Reading a minibinder interface, swap by swap

An arginine rises from a target helix amid leucines and a valine, a positive charge in greasy surroundings. Nearby lie an acidic patch and an exposed phenylalanine. The target is a bacterial polymerase nucleotidyl transferase domain-containing protein, and the binder is a 68-residue helical miniprotein.

Target sequence: MTSALALSPKEKLTVATLLKEFVPDKEVWVFGSRAKGTAKPYSDLDLAIIGEEPLPLLVRVGLEEAFSSSLLPWKVDVLDWATTDAVFRDLIQKDHIVIQTPLENIR

Starting binder: DKELAEALFLSTLSENKTYYEQFPGDTELVEKFYKKMRSAFRKGKFTYAVYKKLRREFIKAIRKKLAQ

Here is the predicted structure of the unmutated complex.
Amino acid sequence: MTSALALSPKEKLTVATLLKEFVPDKEVWVFGSRAKGTAKPYSDLDLAIIGEEPLPLLVRVGLEEAFSSSLLPWKVDVLDWATTDAVFRDLIQKDHIVIQTPLENIR
Amino acid sequence: DKELAEALFLSTLSENKTYYEQFPGDTELVEKFYKKMRSAFRKGKFTYAVYKKLRREFIKAIRKKLAQ
């Protein structure tokens, strides 16, 4: 777990908690250096929020503020998949790690 | 490189459209965000790192505005 993303268990729990609070219904991917296995201890955590509808601005601002106010020792950047160009989407898809699946539709 | 910079800039255009729709009371901040991105793109200096930095600045400005 920690070696693949270079996140401690406590850091992973912090990230998971905030994602569940703000975007519980979204699939979330890590991309960039932490997904490629090239991350350094201070590397950003790059997150893509998967969806076809753009995130409400208030949700995005709230989530990014929550990460900024956390005790995480590096920056967390949130990318809205719905507004991401196809060329960049392709790059993300090639090297990503799923860290949240949306709540299952159990009916 | 140039292909990534182009993709990031196209992503910026799409983001701006949604922000105009979601934040209609203050288009000035959205315009400022766009102009900074465009300037970096035109200068050949629009990397993913620069994109992230400018996006962080924009989100912070929006948060401050909404707190008023």
């Amino acid at each position: 777990m920690t070696s693949a993303l270079a996140l401690s268990p406590k850091e992973k729990l912090t990230v998971a908690t905030l994602l569940k609070e703000f975007v519980p219904d979204k699939e979330v991917w890590v991309f960039g250096s932490r997904a490629k296995g090239t991350a350094k201890p201070y590397s950003d955590l790059d997150l893509a929020i998967i969806g076809e509808e753009p995130l409400p601005l208030l949700v995005r601002v709230g989530l990014e503020e929550a990460f900024s106010s956390s005790l995480l020792p590096w920056k967390v950047d949130v990318l809205d998949w719905a507004t991401t160009d196809a060329v960049f989407r392709d790059l993300i898809q090639k090297d990503h790690i799923v860290i949240q699946t949306p709540l299952e539709n159990i009916r | 490189d140039k292909e990534l910079a182009e993709a990031l800039f196209l992503s910026t255009l799409s983001e701006n459209k949604t922000y105009y729709e979601q934040f209609p009371g203050d288009t000035e901040l959205v315009e400022k965000f766009y102009k900074k991105m465009r300037s970096a793109f035109r200068k050949g200096k629009f990397t993913y790192a620069v994109y992230k930095k400018l996006r962080r600045e924009f989100i912070k400005a929006i948060r401050k505005k909404l707190a008023q």

Every structure and outcome here is computed, and none comes from an assay. Each design applies swaps to the template, the best binder so far, and is compared with it. Swaps are discarded unless said to be kept.

What does A7Y+T18Y+F23R do to binding?

Prediction: It weakens binding greatly. The binder's Tyr18 gains a hydrogen bond to the backbone of target Pro54, and its Arg23 still meets target Leu57. However, target Asp85 loses binder residue 7, and target Val87 loses binder Glu3. Added bulk may unseat the first helix, though no swap is isolated.

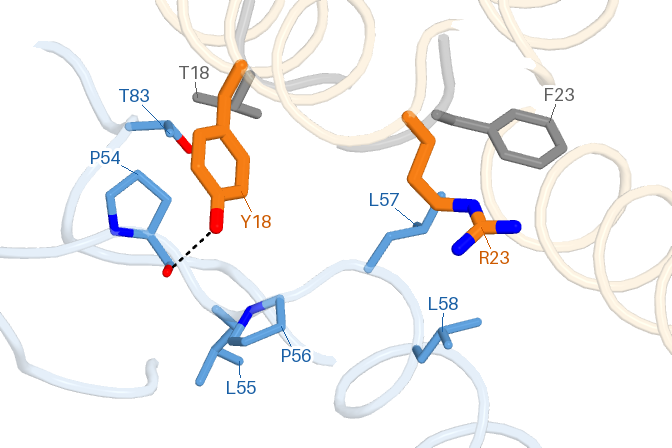
T18Y and F23R near target Pro54, Leu55 and Leu57, with old side chains gray, new ones orange and target residues blue. The close-ups each come from a single predicted structure, whose polar contacts are dashed; only those that persist from model to model count as bonds in the text.

Will L8V+R55K+R56F let the binder engage the target more strongly?

Prediction: No, less strongly. The binder's Val8 and Lys55 keep their predecessors' contacts. Its Phe56, in the third helix, finds no lasting partner, whereas arginine formed salt bridges with target Asp44 and Asp77. Lost charge pairing is one plausible cost.

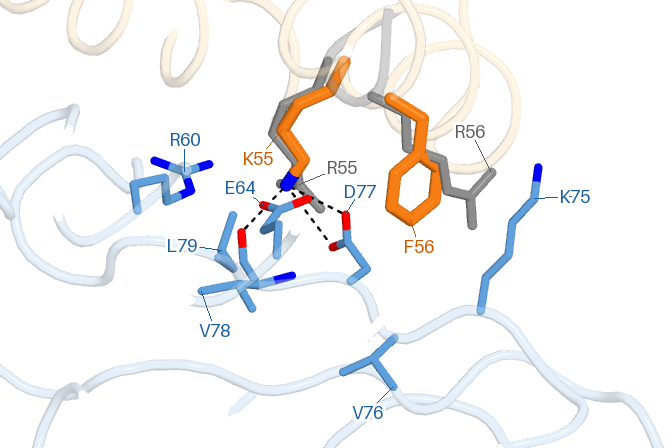
R55K and R56F near target Lys75, Asp77 and Val78.

Is binding increased, decreased or unchanged by A7G+L8Y+S14F?

Prediction: Sharply decreased. The binder's Tyr8 and Phe14 still meet target Phe88 and Thr83, but its Gly7 leaves target Val87 and only grazes Asp85. Glycine offers little packing surface and can loosen a helix, which may contribute.

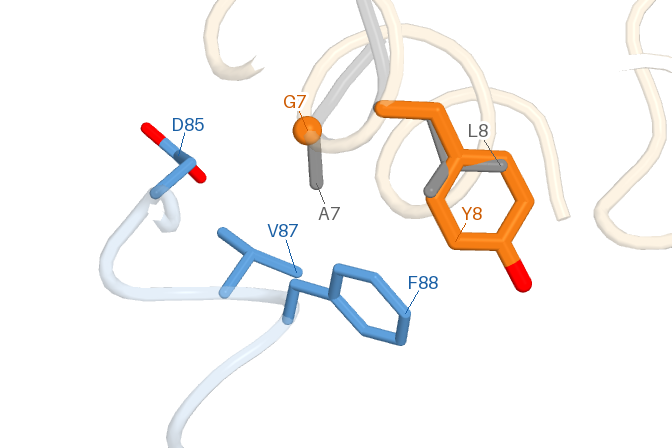
A7G and L8Y near target Asp85, Val87 and Phe88.

Would I62V be a step backward for this binder?

Prediction: No, more like standing still. Like isoleucine, valine in the binder's third helix rests against target Leu57 and Val61, so the extra carbon seems dispensable.

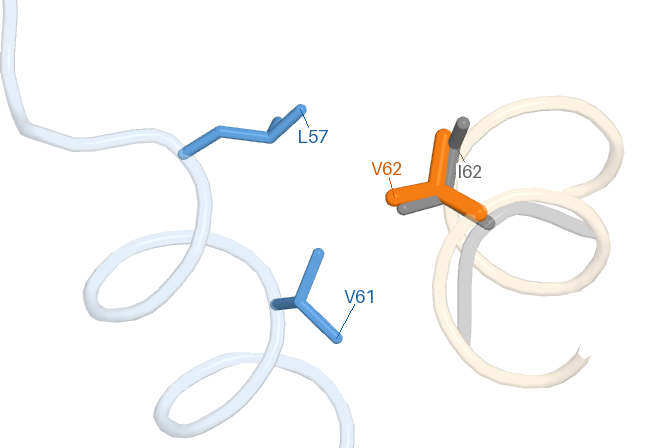
I62V beside target Leu57 and Val61.

Does E15A weaken or strengthen the binder's grip?

Prediction: It weakens it considerably. In the first helix, binder Glu15 forms a salt bridge with target Arg60 and leans on Thr83. Alanine loses the bridge, and binder Tyr19 also loses its hydrogen bond to that arginine. The glutamate probably helps organize the polar partners around this charge.

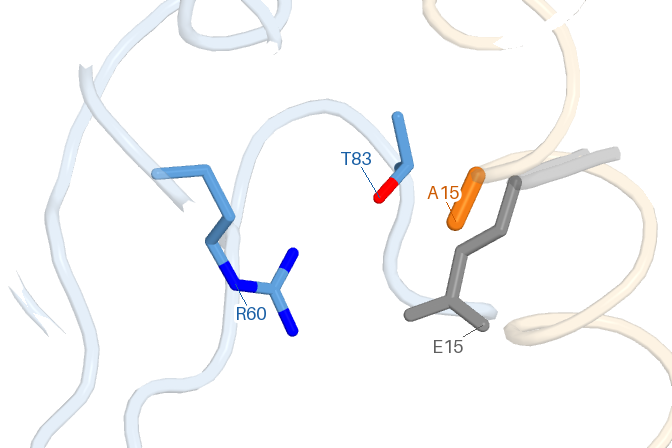
E15A beside target Arg60 and Thr83.

Does S11G leave the target bound more firmly than the template does?

Prediction: No, less firmly. Binder Ser11 hydrogen-bonds to the backbone of Asp85 in a target loop, while glycine hardly reaches the loop. The missing hydroxyl and a more flexible helix could both matter.

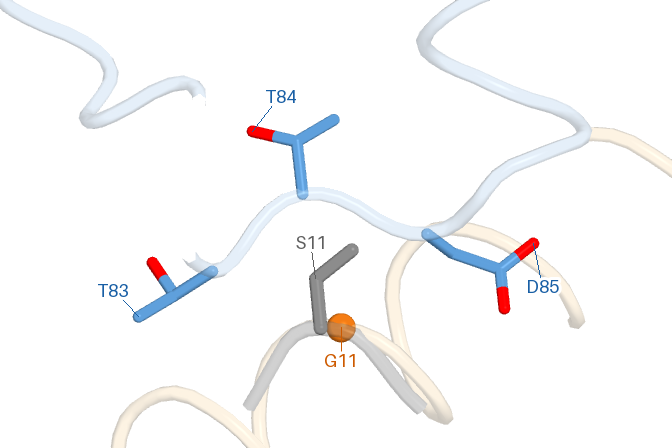
S11G beside target Thr83, Thr84 and Asp85.

What does A7L+Y51M+R55K do to binding?

Prediction: It weakens binding severely. In the template, binder Ala7 meets target Asp85 and Val87, binder Tyr51 covers target Leu79, and binder Arg55 holds target Asp77 and Val78. The new complex cannot be modelled reliably, so contacts cannot explain the loss.

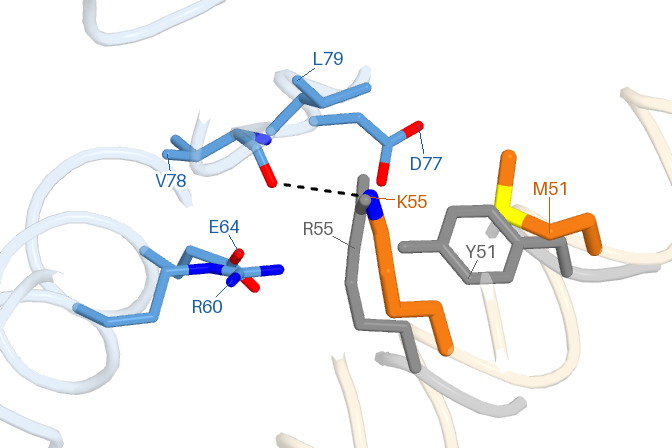
R55K and Y51M with target Asp77, Val78 and Leu79.

Will S14T+Q22M+Y48L let the binder engage the target more strongly?

Prediction: No, far less strongly. Binder Thr14 stays on target Thr83. Binder Met22 lacks the amide with which glutamine bonded to the backbone of target Leu55 and Leu57. Binder Leu48 keeps target Phe88 but gives up Phe31 and a hydrogen bond to Asp46. Either loss of polar anchoring could hurt.

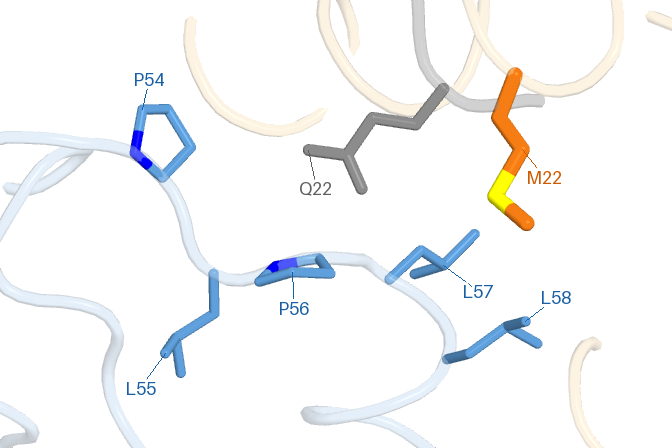
Q22M beside target Leu55, Pro56, Leu57 and Leu58.

Is binding increased, decreased or unchanged by I59L?

Prediction: Increased. Leucine in the binder's third helix keeps contact with target Arg60 and Glu64 and releases Val61, while binder Arg56 now reaches target Glu64. Leucine's shape and stronger helix preference may suit this spot, though the contacts alone do not settle why. The swap is kept in the template.

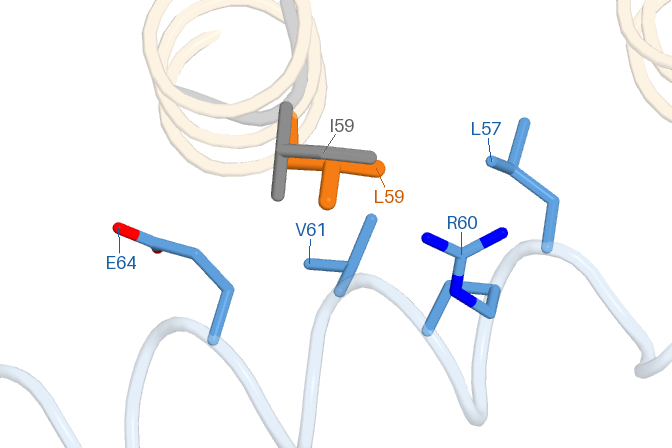
I59L among target Leu57, Arg60, Val61 and Glu64.

Would L4I+F23Y+K60L be a step backward?

Prediction: No, binding stays about level. Binder Ile4 adds target Leu91 to its Phe88 contact, and binder Tyr23 stays on target Leu57. Binder Leu60 loses the lysine's contact with target Glu64. These changes may be minor, or they may cancel.

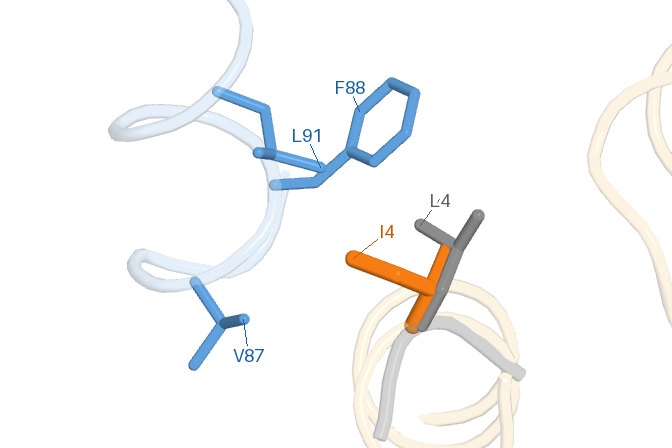
L4I near target Val87, Phe88 and Leu91.

Does L10R+S11T+K60R weaken or strengthen the grip?

Prediction: It strengthens it. Binder Arg10 adds a salt bridge to target Asp85, and the binder's own Arg60 adds one to target Glu64, where leucine and lysine had only made contact. Binder Thr11 preserves the bond to the target's Asp85 backbone and also touches Thr84. Each change looks complementary, but their shares are unknown. All three enter the template.

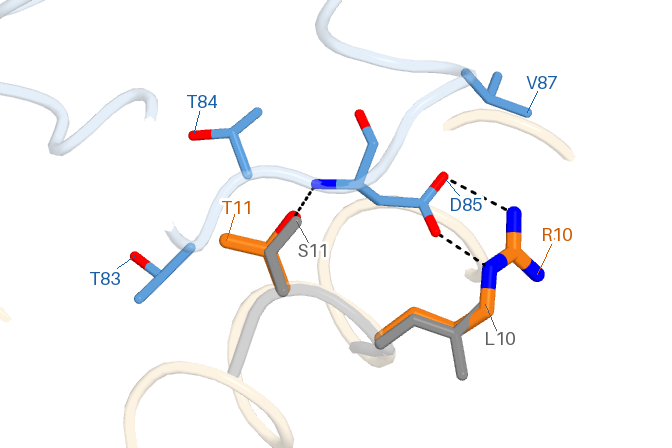
S11T and L10R beside target Thr83, Thr84, Asp85 and Val87.

Does T18V leave the target bound more firmly?

Prediction: No, about as firmly. Binder residue 18 rests on target Pro54 either way, suggesting that size matters more here than the hydroxyl. A new hydrogen bond from binder Arg60 to target Ser68 brings no evident gain.

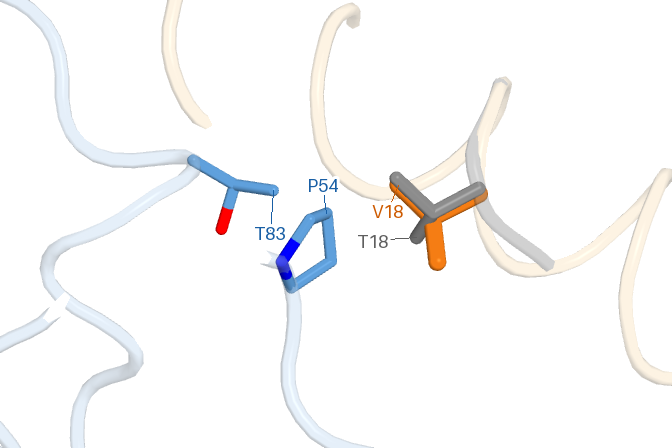
T18V near target Pro54 and Thr83.

What does A7I+R10Y+R56I do to binding?

Prediction: It weakens binding greatly. Binder Tyr10 cannot keep the salt bridge to target Asp85, nor binder Ile56 the one to target Asp44. Binder Ile7 shifts from target Asp85 toward Phe88. Lost charges and crowding are both plausible causes.

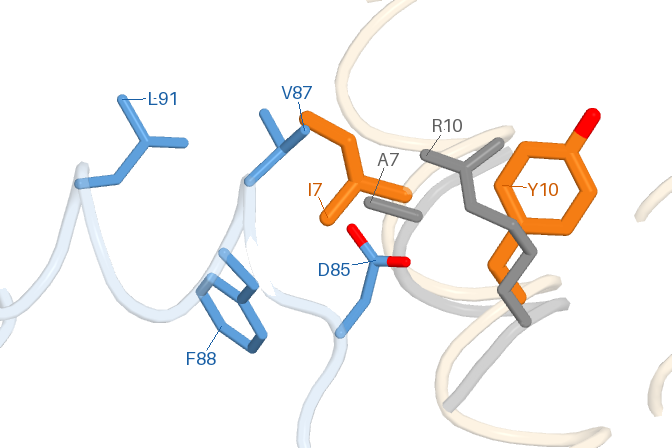
A7I and R10Y near target Asp85, Val87 and Phe88.

Will R10Q+E15G+L59S let the binder engage the target more strongly?

Prediction: No, much less strongly. Binder Gln10 loses the salt bridge to target Asp85, and binder Ser59 trades packing on target Arg60 and Glu64 for a hydrogen bond to Glu64. Binder Glu15 only grazes target Arg60 in this template, yet its removal again accompanies loss of binder Tyr19's bond to that arginine.

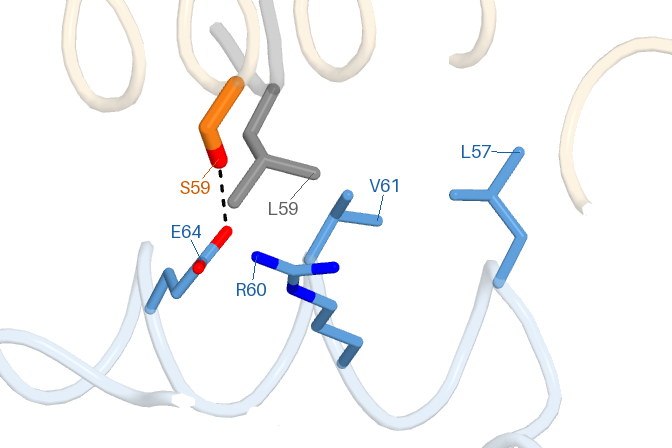
L59S among target Leu57, Arg60, Val61 and Glu64.

Is binding increased, decreased or unchanged by Q22W+K52R+R56N?

Prediction: Decreased. Binder Arg52 keeps the lysine's salt bridges to target Asp44 and Asp46, but binder Asn56 loses its bridge to Asp44. Binder Trp22 lies against target Leu57 and Arg60 without glutamine's backbone bonds. The new packing apparently fails to repay the polar losses.

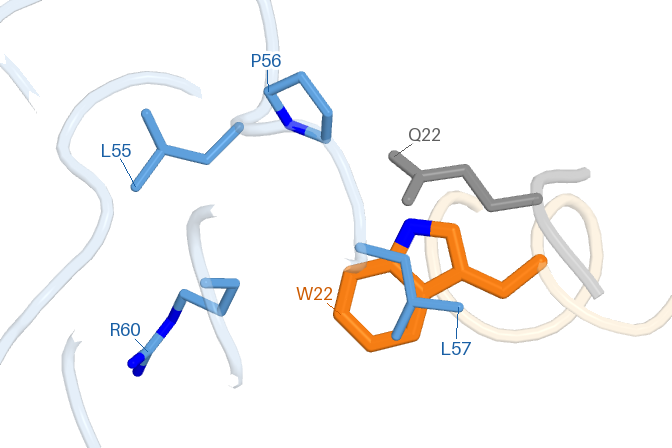
Q22W beside target Leu55, Pro56, Leu57 and Arg60.

Would L8R+R10K+R63L be a step backward?

Prediction: Yes, binding worsens markedly. Binder Arg8 puts a charge against target Phe88, where leucine offered a nonpolar surface. Binder Lys10, though positive, loses the salt bridge to target Asp85, and binder Leu63 loses one to target Glu65. Any of these could contribute.

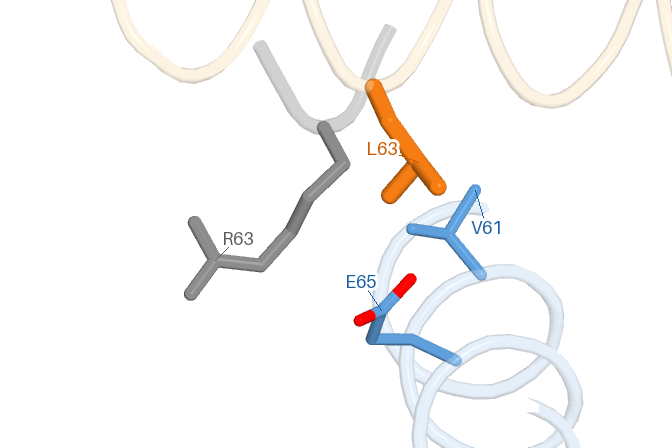
R63L beside target Val61 and Glu65.

Does T18V+Y19N+I62V weaken or strengthen the grip?

Prediction: It strengthens it. Binder Val18 and Val62 keep the earlier contacts with target Pro54, Leu57 and Val61. Binder Asn19 leaves target Leu57 but retains the hydrogen bond to target Arg60, which now also bonds to binder Gln22. Binder Arg55 no longer sits close to that like charge. Both valine swaps were neutral alone, hinting at Y19N, but it is never tried by itself and the combination may matter. All three are kept.

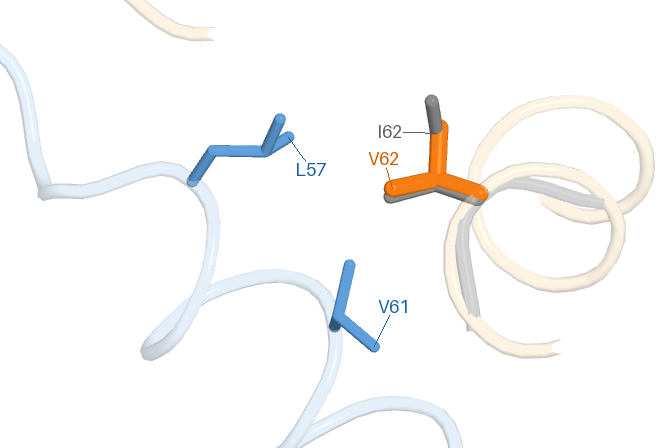
I62V next to target Leu57 and Val61.

That last design is the best overall. It carries L10R+S11T+T18V+Y19N+I59L+K60R+I62V, has a confidently modelled interface, and is predicted to bind far better than the starting binder.

Final binder: DKELAEALFRTTLSENKVNYEQFPGDTELVEKFYKKMRSAFRKGKFTYAVYKKLRREFLRAVRKKLAQ

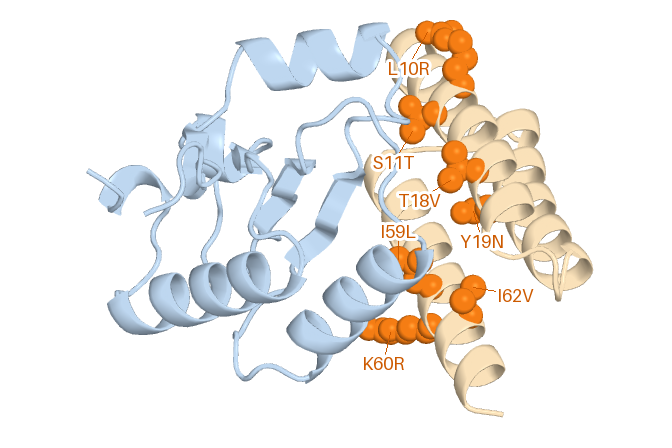
The final complex, with the target pale blue, the binder pale orange and side chains that differ from the start as orange spheres.

What, then, does this target want? Around its Arg60, the predictions favor polar partners: amides at binder positions 19 and 22, with Gln22 also holding the target's backbone at Leu55 and Leu57. They favor keeping binder Glu15 too, although it makes no firm contact in the final model. The target's loop from Thr83 to Asp85 suits a small hydroxyl side chain at binder position 11 and arginine at 10. Its acidic strand and helix suit positive side chains at binder positions 52, 55, 60 and 63.

For packing, the predictions favor leucine at binder position 59, valine or isoleucine at 62, and nonpolar residues at 4 and 8 against target Phe88. Binder Tyr48 supplies both a ring for target Phe31 and Phe88 and a hydroxyl for Asp46.

They disfavor glycine at the first helix's contact positions and hydrophobic replacements for residues that form salt bridges or backbone bonds. Every design that replaces binder Ala7, Gln22 or Arg56 is also predicted to bind worse, though always with other swaps present, so those warnings remain tentative.